The target is a MarR family transcriptional regulator from Actinomycetota.

Target sequence: MTIASNTFGTALIGQTEKALNAILERQLAGTGVTEPQWVTLTLAVVGGGDLDRDELVGRVGAATRFSPAAVRERIGELSAAGLLRDGGDGRIQVTDEGRARFTQVRAAIGPITERLWGDLPVEDLAAAGRVLAVVLDRAHGELADA

Starting antibody Fv, numbered sequentially along each chain: VH: QVQLKESGPGLVAPSQSLSITCTVSGFSVSDHSFNWVRQPPGKGLEWLGMIFLRGNTSYNSALKSRLSISKDNSKSQVFLKMNSLHTDDTARYYCARMDNGGLDYWGQGTTLTVSS VL: DIQMTQSPASLSASVGETVTITCRASGNIDFNLAWYQQKQGKSPQLLVYYIVALADGVPSRFSGSGSGTQYSLKINSLQPEDFGSYYCQHSTYPHSTFGGGTKLEIK

Here is the predicted structure of the unmutated complex.
């Protein structure tokens, strides 16, 4: 039960994110991949599966607000697990096992997201996405000014 | 065994409407999203729209005003309607099942010719 | 709607060669990128989804990759049965778009 308001604001956004993250963590349970490792693996895949290590560190830092050192630790853990590998010349590559793990988790998540918002009006989802994107960009600007 | 099969009128005059039925077997229509895709002769694939698991729809923005997608779970059928046909609507029309971010099963397609 | 710009439009290569086909997205599509093969007179068939994942039964000589807004399908050691047309597709909610296609002819 939530003390919910339809009013757009930080409380609604925060409660939504926390609930969605809890669902993700449930799907990651039993895979041997933690949520920070999952974010790192995901961004390596989105980056094309072969990318500059420092670029990956930057992308993960922007998405998670983790320090570069914390991100490099996650890359090391994923490499030790055989999900990433050193590609030489500062490159990081996603292994066959890393792609398989990514696909496994995505296959579990897809049906869940369809149940959560697949029947909501397209116009409402588009409007929400537009507003959240603007707010996120402005929030990044606020963080940069500090 | 998963199968999709489109059936439609074949030949239609300009300004008329198109109705194509996709008949599905080997899985439940209520468990998947479906896409409609067309291919004019000698040309590439054009996405027309989709119907999501629970019945909401989304359409190619350029064609939205002329398209309607629906389904009947009890008949295992997905439907495409297109109004105000032009000769440029001549194409092969496919239905396809969405799974895991890809269209993993396609029908054989049905050809529509729009001609006076 | 996000547009997919696919290149080249046509390509000729010999059996045993390696070829690469590319698509560029006009906006962020995250990991919602798929590739299809269409042989003459047949329906399209899924090759790759989620940028990198091979569909069941697709030979390992096919591989997908991406960087930023650019995505590639690579076919190693081209075989006679690989000729036909190839299409990329994004499926970023709520819309989808196909690339313009690449016709691959085998010498």
């Amino acid at each position: 039960m939530t003390i919910a308001s339809n009013t757009f604001g930080t409380a609604l956004i925060g409660q939504t994110e926390k609930a969605l993250n809890a669902i993700l963590e449930r799907q990651l349970a039993g895979t041997g991949v933690t949520e920070p490792q999952w974010v790192t693996l995901t961004l390596a895949v989105v980056g094309g599966g072969d990318l500059d290590r420092d670029e990956l560190v930057g992308r993960v830092g922007a998405a998670t607000r983790f320090s570069p050192a914390a991100v490099r630790e996650r890359i090391g853990e994923l490499s030790a697990a055989g999900l990433l590998r050193d590609g030489g010349d500062g490159r990081i590559q996603v292994t066959d096992e890393g792609r398989a793990r990514f696909t496994q988790v995505r296959a579990a998540i897809g049906p869940i997201t369809e149940r959560l918002w697949g029947d909501l009006p397209v116009e409402d989802l588009a409007a929400a996405g537009r507003v959240l994107a603007v707010v996120l960009d402005r929030a990044h600007g606020e963080l940069a000014d500090a | 065994q998963v199968q999709l099969k489109e059936s439609g009128p074949g030949l239609v005059a300009p300004s008329q409407s198109l109705s194509i039925t996709c008949t599905v077997s080997g899985f439940s229509v209520s468990d998947h999203s479906f896409n409609w895709v067309r291919q004019p002769p000698g040309k590439g694939l054009e996405w027309l729209g989709m119907i999501f698991l629970r019945g909401n729809t989304s359409y190619n923005s350029a064609l939205k005003s002329r398209l309607s997608i629906s389904k009947d779970n009890s008949k295992s059928q997905v439907f495409l309607k297109m109004n105000s046909l032009h000769t440029d609507d001549t194409a092969r029309y496919y239905c396809a099942r969405m799974d895991n971010g890809g269209l993993d099963y396609w029908g054989q397609g049905t050809t529509l010719t729009v001609s006076s | 709607d996000i547009q997919m710009t696919q290149s080249p439009a046509s390509l000729s290569a010999s059996v045993g060669e390696t070829v690469t086909i590319t698509c560029r997205a006009s906006g962020n599509i995250d990991f919602n990128l798929a590739w299809y093969q269409q042989k003459q007179g047949k329906s399209p068939q899924l090759l790759v989804y989620y940028i990198v994942a091979l569909a069941d039964g697709v030979p390992s000589r096919f591989s997908g990759s991406g960087s930023g807004t650019q995505y590639s399908l690579k076919i190693n050691s081209l075989q006679p049965e690989d000729f036909g047309s190839y299409y990329c597709q994004h499926s970023t909610y709520p819309h989808s778009t196909f690339g313009g296609g690449t016709k691959l002819e085998i010498k």

All structures and changes in binding here are computational predictions, not measurements.

## Mutant 1

Problem: Does VL V52F+H95L gain or lose predicted affinity compared with the starting design?

Solution: It gains predicted affinity and becomes the current lead. In CDR-L2, V52 touches only target V45, whereas the larger phenylalanine also reaches R99 and F102. CDR-L3 position 95 has no stable contact before or after, and VL F31 loses target T42. Wider aromatic packing may explain the gain, though neither replacement is tested alone.

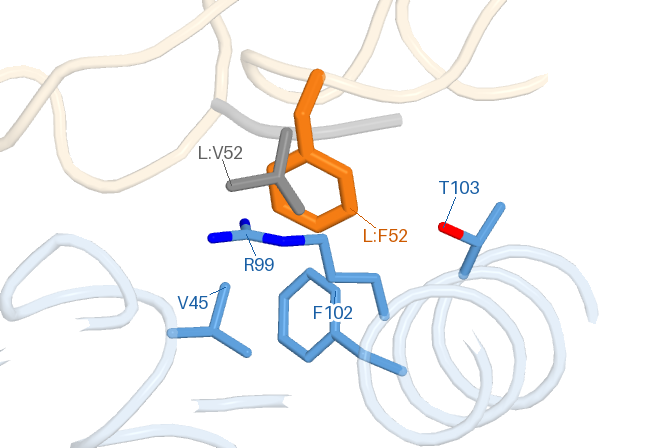
VL V52F beside target V45, R99, F102 and T103, with the old side chain gray, the new one orange and target residues blue. Dashes in these pictures mark polar contacts in a single prediction; some don't hold up in repeat predictions, and the text doesn't count them.

## Mutant 2

Problem: Can you tell whether VH F52E+L53I loses or gains predicted affinity relative to the current lead?

Solution: It loses predicted affinity. In CDR-H2, F52 rests against target E114, and glutamate puts a like charge there, probably causing repulsion. I53 keeps both the packing and the backbone hydrogen bond that L53 makes with E114.

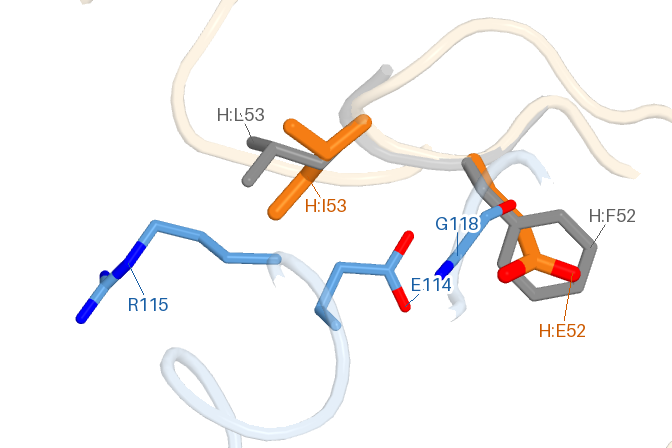
VH F52E+L53I near target E114, R115 and G118.

## Mutant 3

Problem: Suppose VH R54W + VL F52E were present. Would predicted binding be poorer?

Solution: Yes, far poorer, with no reliable pose. VH R54 normally lies against target R115 and D119 and hydrogen-bonds to the R115 backbone, while VL F52 covers V45, R99 and F102. Losing a positive charge beside D119 and placing a negative one on a partly hydrophobic patch could both hurt.

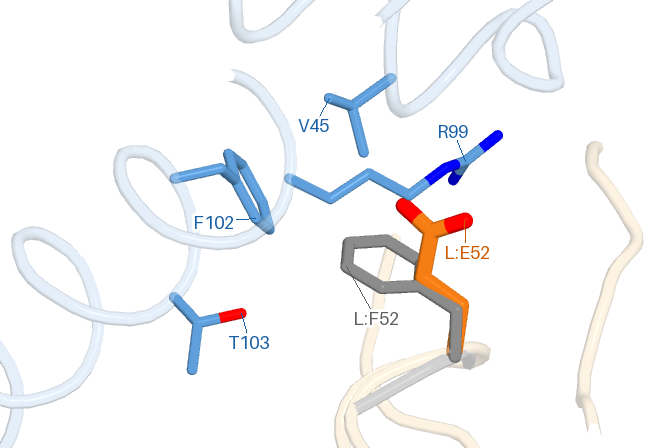
VL F52E laid onto the earlier design's pose, near target V45, R99, F102 and T103.

## Mutant 4

Problem: Explain whether VH T57Y gains or loses predicted affinity.

Solution: Neither; predicted affinity is conserved, and the current lead stays. T57 in CDR-H2 only grazes target V122, and tyrosine finds no lasting partner, so its extra surface apparently goes unused.

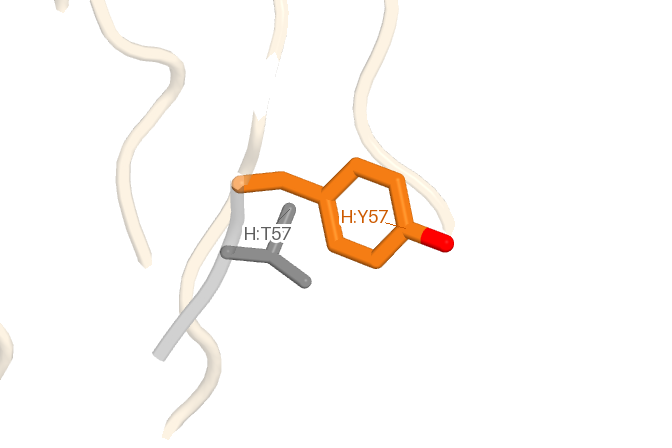
VH T57Y, with no target residue close enough to draw.

## Mutant 5

Problem: Could you say whether VH F52I + VL Y49H loses or gains predicted affinity?

Solution: It loses a great deal of predicted affinity, and its placement is uncertain. In the current lead, VH F52 meets target E114 and framework residue VL Y49 meets T103. Both replacements shrink an aromatic contact residue, but this pair cannot show which matters more.

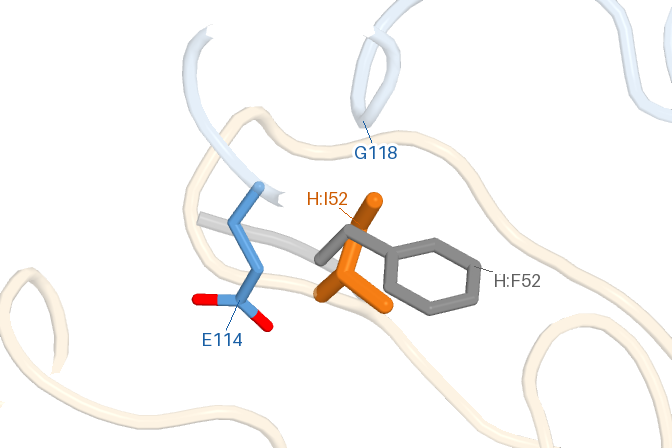
VH F52I near target E114 and G118.

## Mutant 6

Problem: With VL Y50I present, would the antibody be a poorer predicted binder?

Solution: No, about as good as before, so it is not kept. Isoleucine preserves this CDR-L2 contact with target R106 and adds A107. VL A53 takes over target T103 from VL Y49, and VL S67 leaves target G47. Nonpolar packing seems sufficient at position 50.

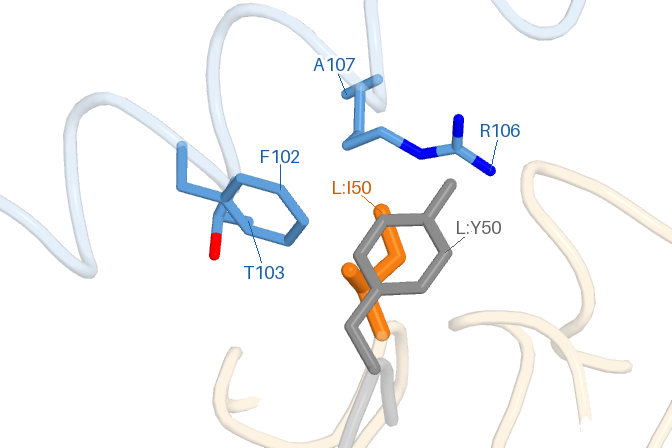
VL Y50I near target F102, T103, R106 and A107.

## Mutant 7

Problem: Does VL D30N+Y49E gain or lose predicted affinity?

Solution: Predicted affinity falls sharply, with no dependable pose. Before replacement, D30 in CDR-L1 just brushes target V46, and Y49 sits against T103. Both mutants that replace Y49 fare badly, suggesting its ring supports the interface, although each carries a second change.

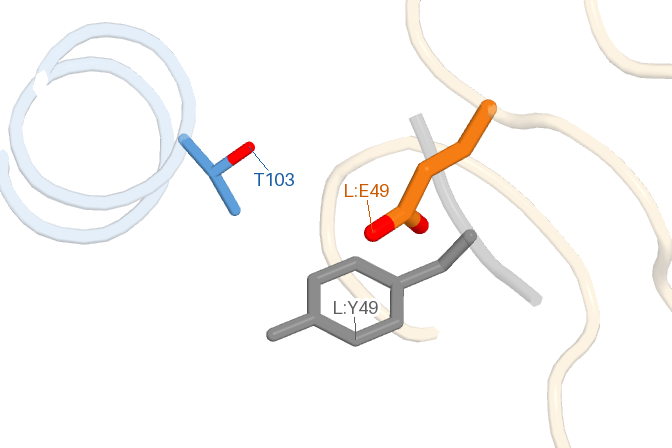
VL Y49E near target T103.

## Mutant 8

Problem: Can you tell whether VH M98R + VL P94Q loses or gains predicted affinity?

Solution: It gains predicted affinity and becomes the current lead. In CDR-L3, Q94 extends proline's contact with target V122 to L125. In CDR-H3, M98 has no steady partner, while R98 just reaches the oppositely charged target E114. VL Y93 gains packing on E114 and a hydrogen bond to the G110 backbone. VH F52 shifts from E114 to G118, and VH L53 and N56 each lose a hydrogen bond. Neither replacement can be credited alone.

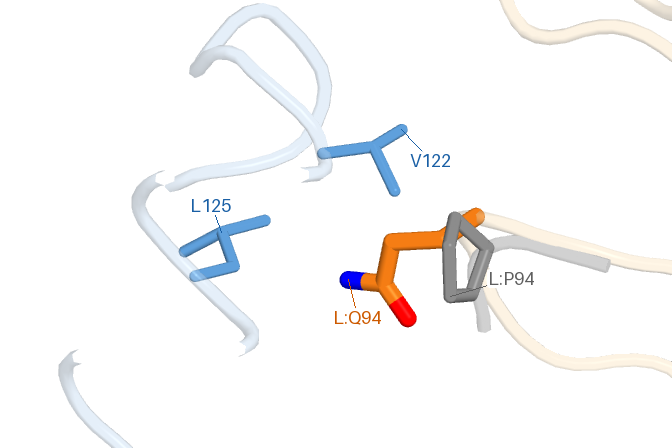
VL P94Q near target V122 and L125.

## Mutant 9

Problem: Suppose VL F52W+Y93H were present. Would predicted binding be poorer?

Solution: Yes, poorer. W52 retains phenylalanine's contacts and adds target T103, but VL S67 loses target G47. H93 touches target W117, giving up tyrosine's hydrogen bonds to G110 and T113 and its packing on T113 and E114. The cost could lie in tryptophan's bulk or in how histidine fits.

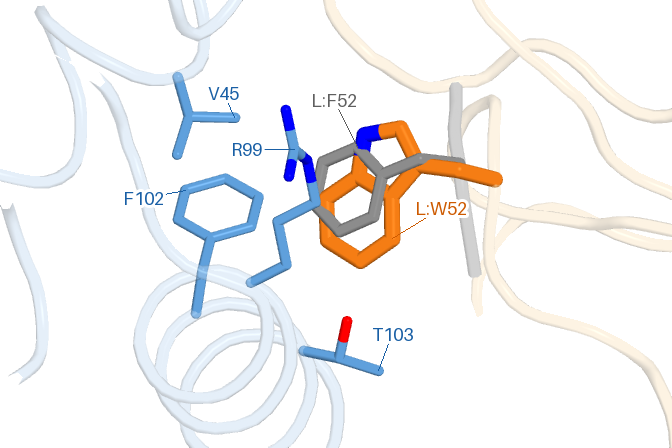
VL F52W near target V45, R99, F102 and T103.

## Mutant 10

Problem: Explain whether VH F52I + VL F31W gains or loses predicted affinity.

Solution: Neither; predicted affinity is conserved, and the pair is set aside. VH I52 adds target D119 to G118, and VL W31 in CDR-L1 adds V46 to F102 and R106. Elsewhere, one hydrogen bond returns, two disappear, and VH K64 loses its salt bridge to target E123. Tolerance of VH F52I here points toward VL Y49H as the trouble in mutant 5, though the backgrounds differ.

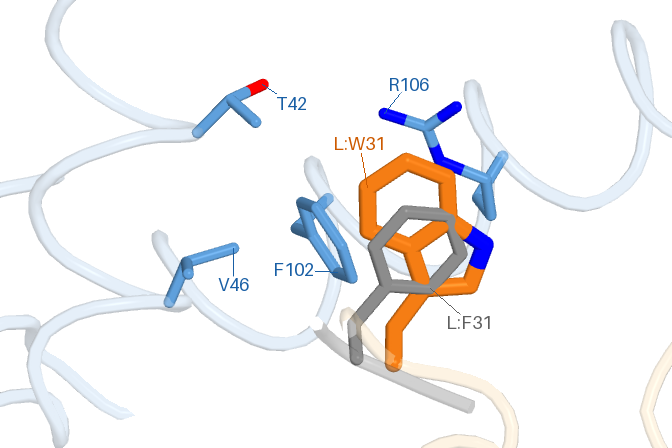
VL F31W near target T42, V46, F102 and R106.

## Mutant 11

Problem: Could you say whether VH N100V loses or gains predicted affinity?

Solution: Neither gain nor loss is predicted, and the current lead stays. Asparagine and valine both rest on target A107, so this CDR-H3 contact seems indifferent to polarity.

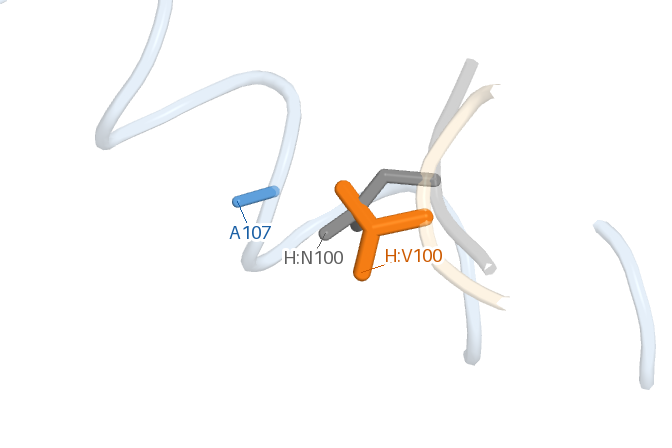
VH N100V near target A107.

## Mutant 12

Problem: With VL Y93N present, would the antibody be a poorer predicted binder?

Solution: No, about as good as before, and it is not carried forward. Asparagine only skims target W117, losing tyrosine's contacts with G110, T113 and E114. Those hydrogen bonds may merely replace bonds to water. Their loss alone is therefore unlikely to explain mutant 9.

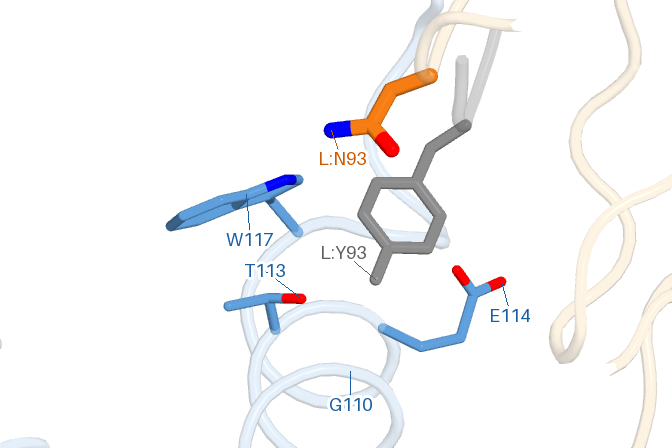
VL Y93N near target G110, T113, E114 and W117.

## Mutant 13

Problem: Does VH R54E gain or lose predicted affinity?

Solution: It loses predicted affinity. R54 in CDR-H2 forms a salt bridge with target D119 and a hydrogen bond to the R115 backbone. Glutamate holds neither, and VH L53 stops packing on target E114. This acidic stretch appears to favor arginine, consistent with mutant 3.

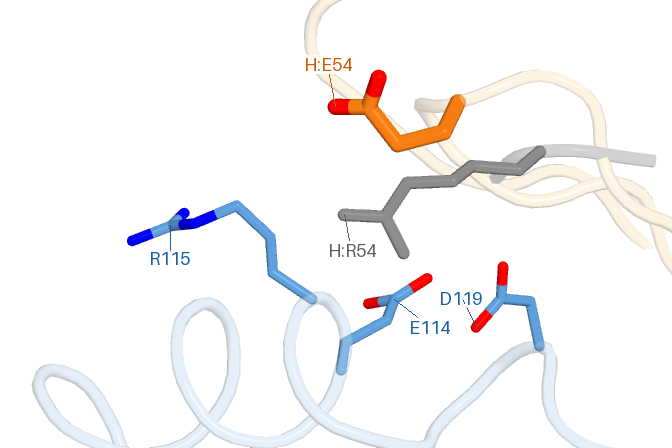
VH R54E near target E114, R115 and D119.

## Mutant 14

Problem: Can you tell whether VH N56G loses or gains predicted affinity?

Solution: It gains predicted affinity and becomes the current lead. N56 hydrogen-bonds to the backbone of target D119 and L120, whereas glycine scarcely reaches D119. VL Y93 trades its bond to target G110 for packing on W117. The contacts do not explain the gain; glycine may let CDR-H2 settle with less strain.

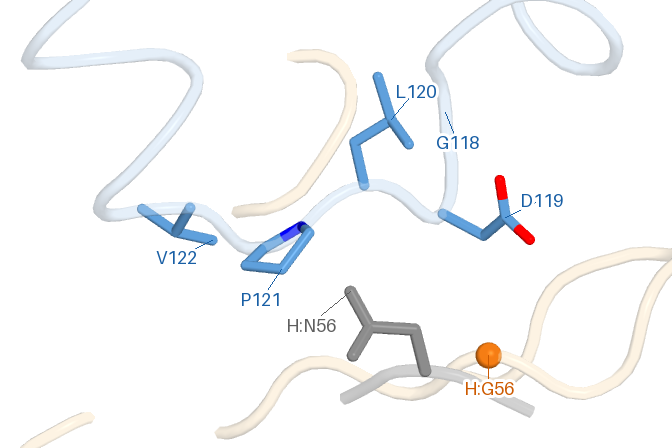
VH N56G near target G118, D119, L120, P121 and V122.

## Mutant 15

Problem: Suppose VL Y93S were present. Would predicted binding be poorer?

Solution: No, about as good as before, so tyrosine stays. Serine loses the hydrogen bond and packing with target T113 and only grazes W117, while VH N100 leaves target A107. Again, the ring seems dispensable.

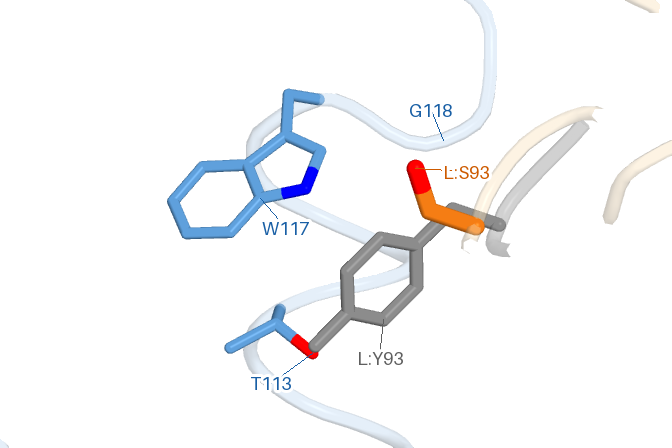
VL Y93S near target T113, W117 and G118.

## Mutant 16

Problem: Explain whether VL I51Y gains or loses predicted affinity.

Solution: It gains predicted affinity and becomes the current lead. I51 in CDR-L2 has no stable contact, but tyrosine lies against target V45 and G48 and hydrogen-bonds to the V45 backbone. VL D30 and Y50 gain target V46 and F102, and VH L53 regains its bond to E114, though VL Y93 leaves W117. The longer, polar-tipped ring probably helps by reaching unused surface at the helix end.

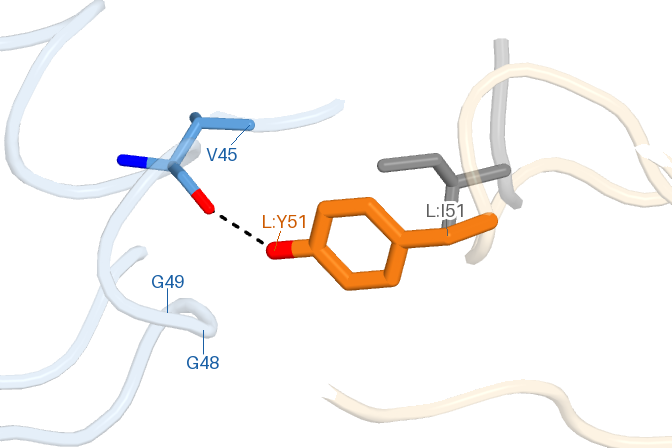
VL I51Y near target V45, G48 and G49.

## What the predictions favor

The best design is mutant 16, carrying VH N56G+M98R and VL I51Y+V52F+P94Q+H95L. Its modelled interface is confident, and its predicted binding is far better than at the start.

Final sequence: VH: QVQLKESGPGLVAPSQSLSITCTVSGFSVSDHSFNWVRQPPGKGLEWLGMIFLRGGTSYNSALKSRLSISKDNSKSQVFLKMNSLHTDDTARYYCARRDNGGLDYWGQGTTLTVSS VL: DIQMTQSPASLSASVGETVTITCRASGNIDFNLAWYQQKQGKSPQLLVYYYFALADGVPSRFSGSGSGTQYSLKINSLQPEDFGSYYCQHSTYQLSTFGGGTKLEIK

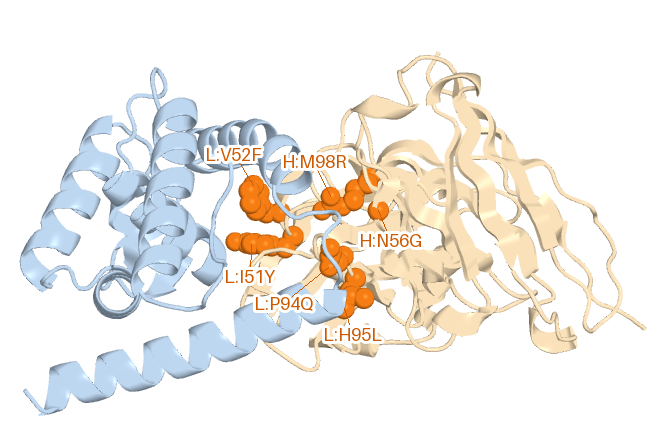
The final complex, with the target pale blue, the binder pale orange and side chains that differ from the start as orange spheres.

Around target V45, R99, F102 and R106, the predictions favor aromatic packing from VL F31, Y51 and F52, with tyrosine or isoleucine at VL 50. Along target E114 to D119, they favor hydrophobic residues at VH 52 and 53, arginine at VH 54 and glycine at VH 56. VL Q94 and L95 cover target V122, with Q94 also reaching L125, though their separate contributions are unknown. VH 57, VH 100 and VL 93 tolerate the single replacements tried.

The predictions disfavor glutamate at VH 54. Paired replacements also argue, less firmly, against glutamate at position 52 of either chain, replacing VL Y49, and combining VL F52W with Y93H.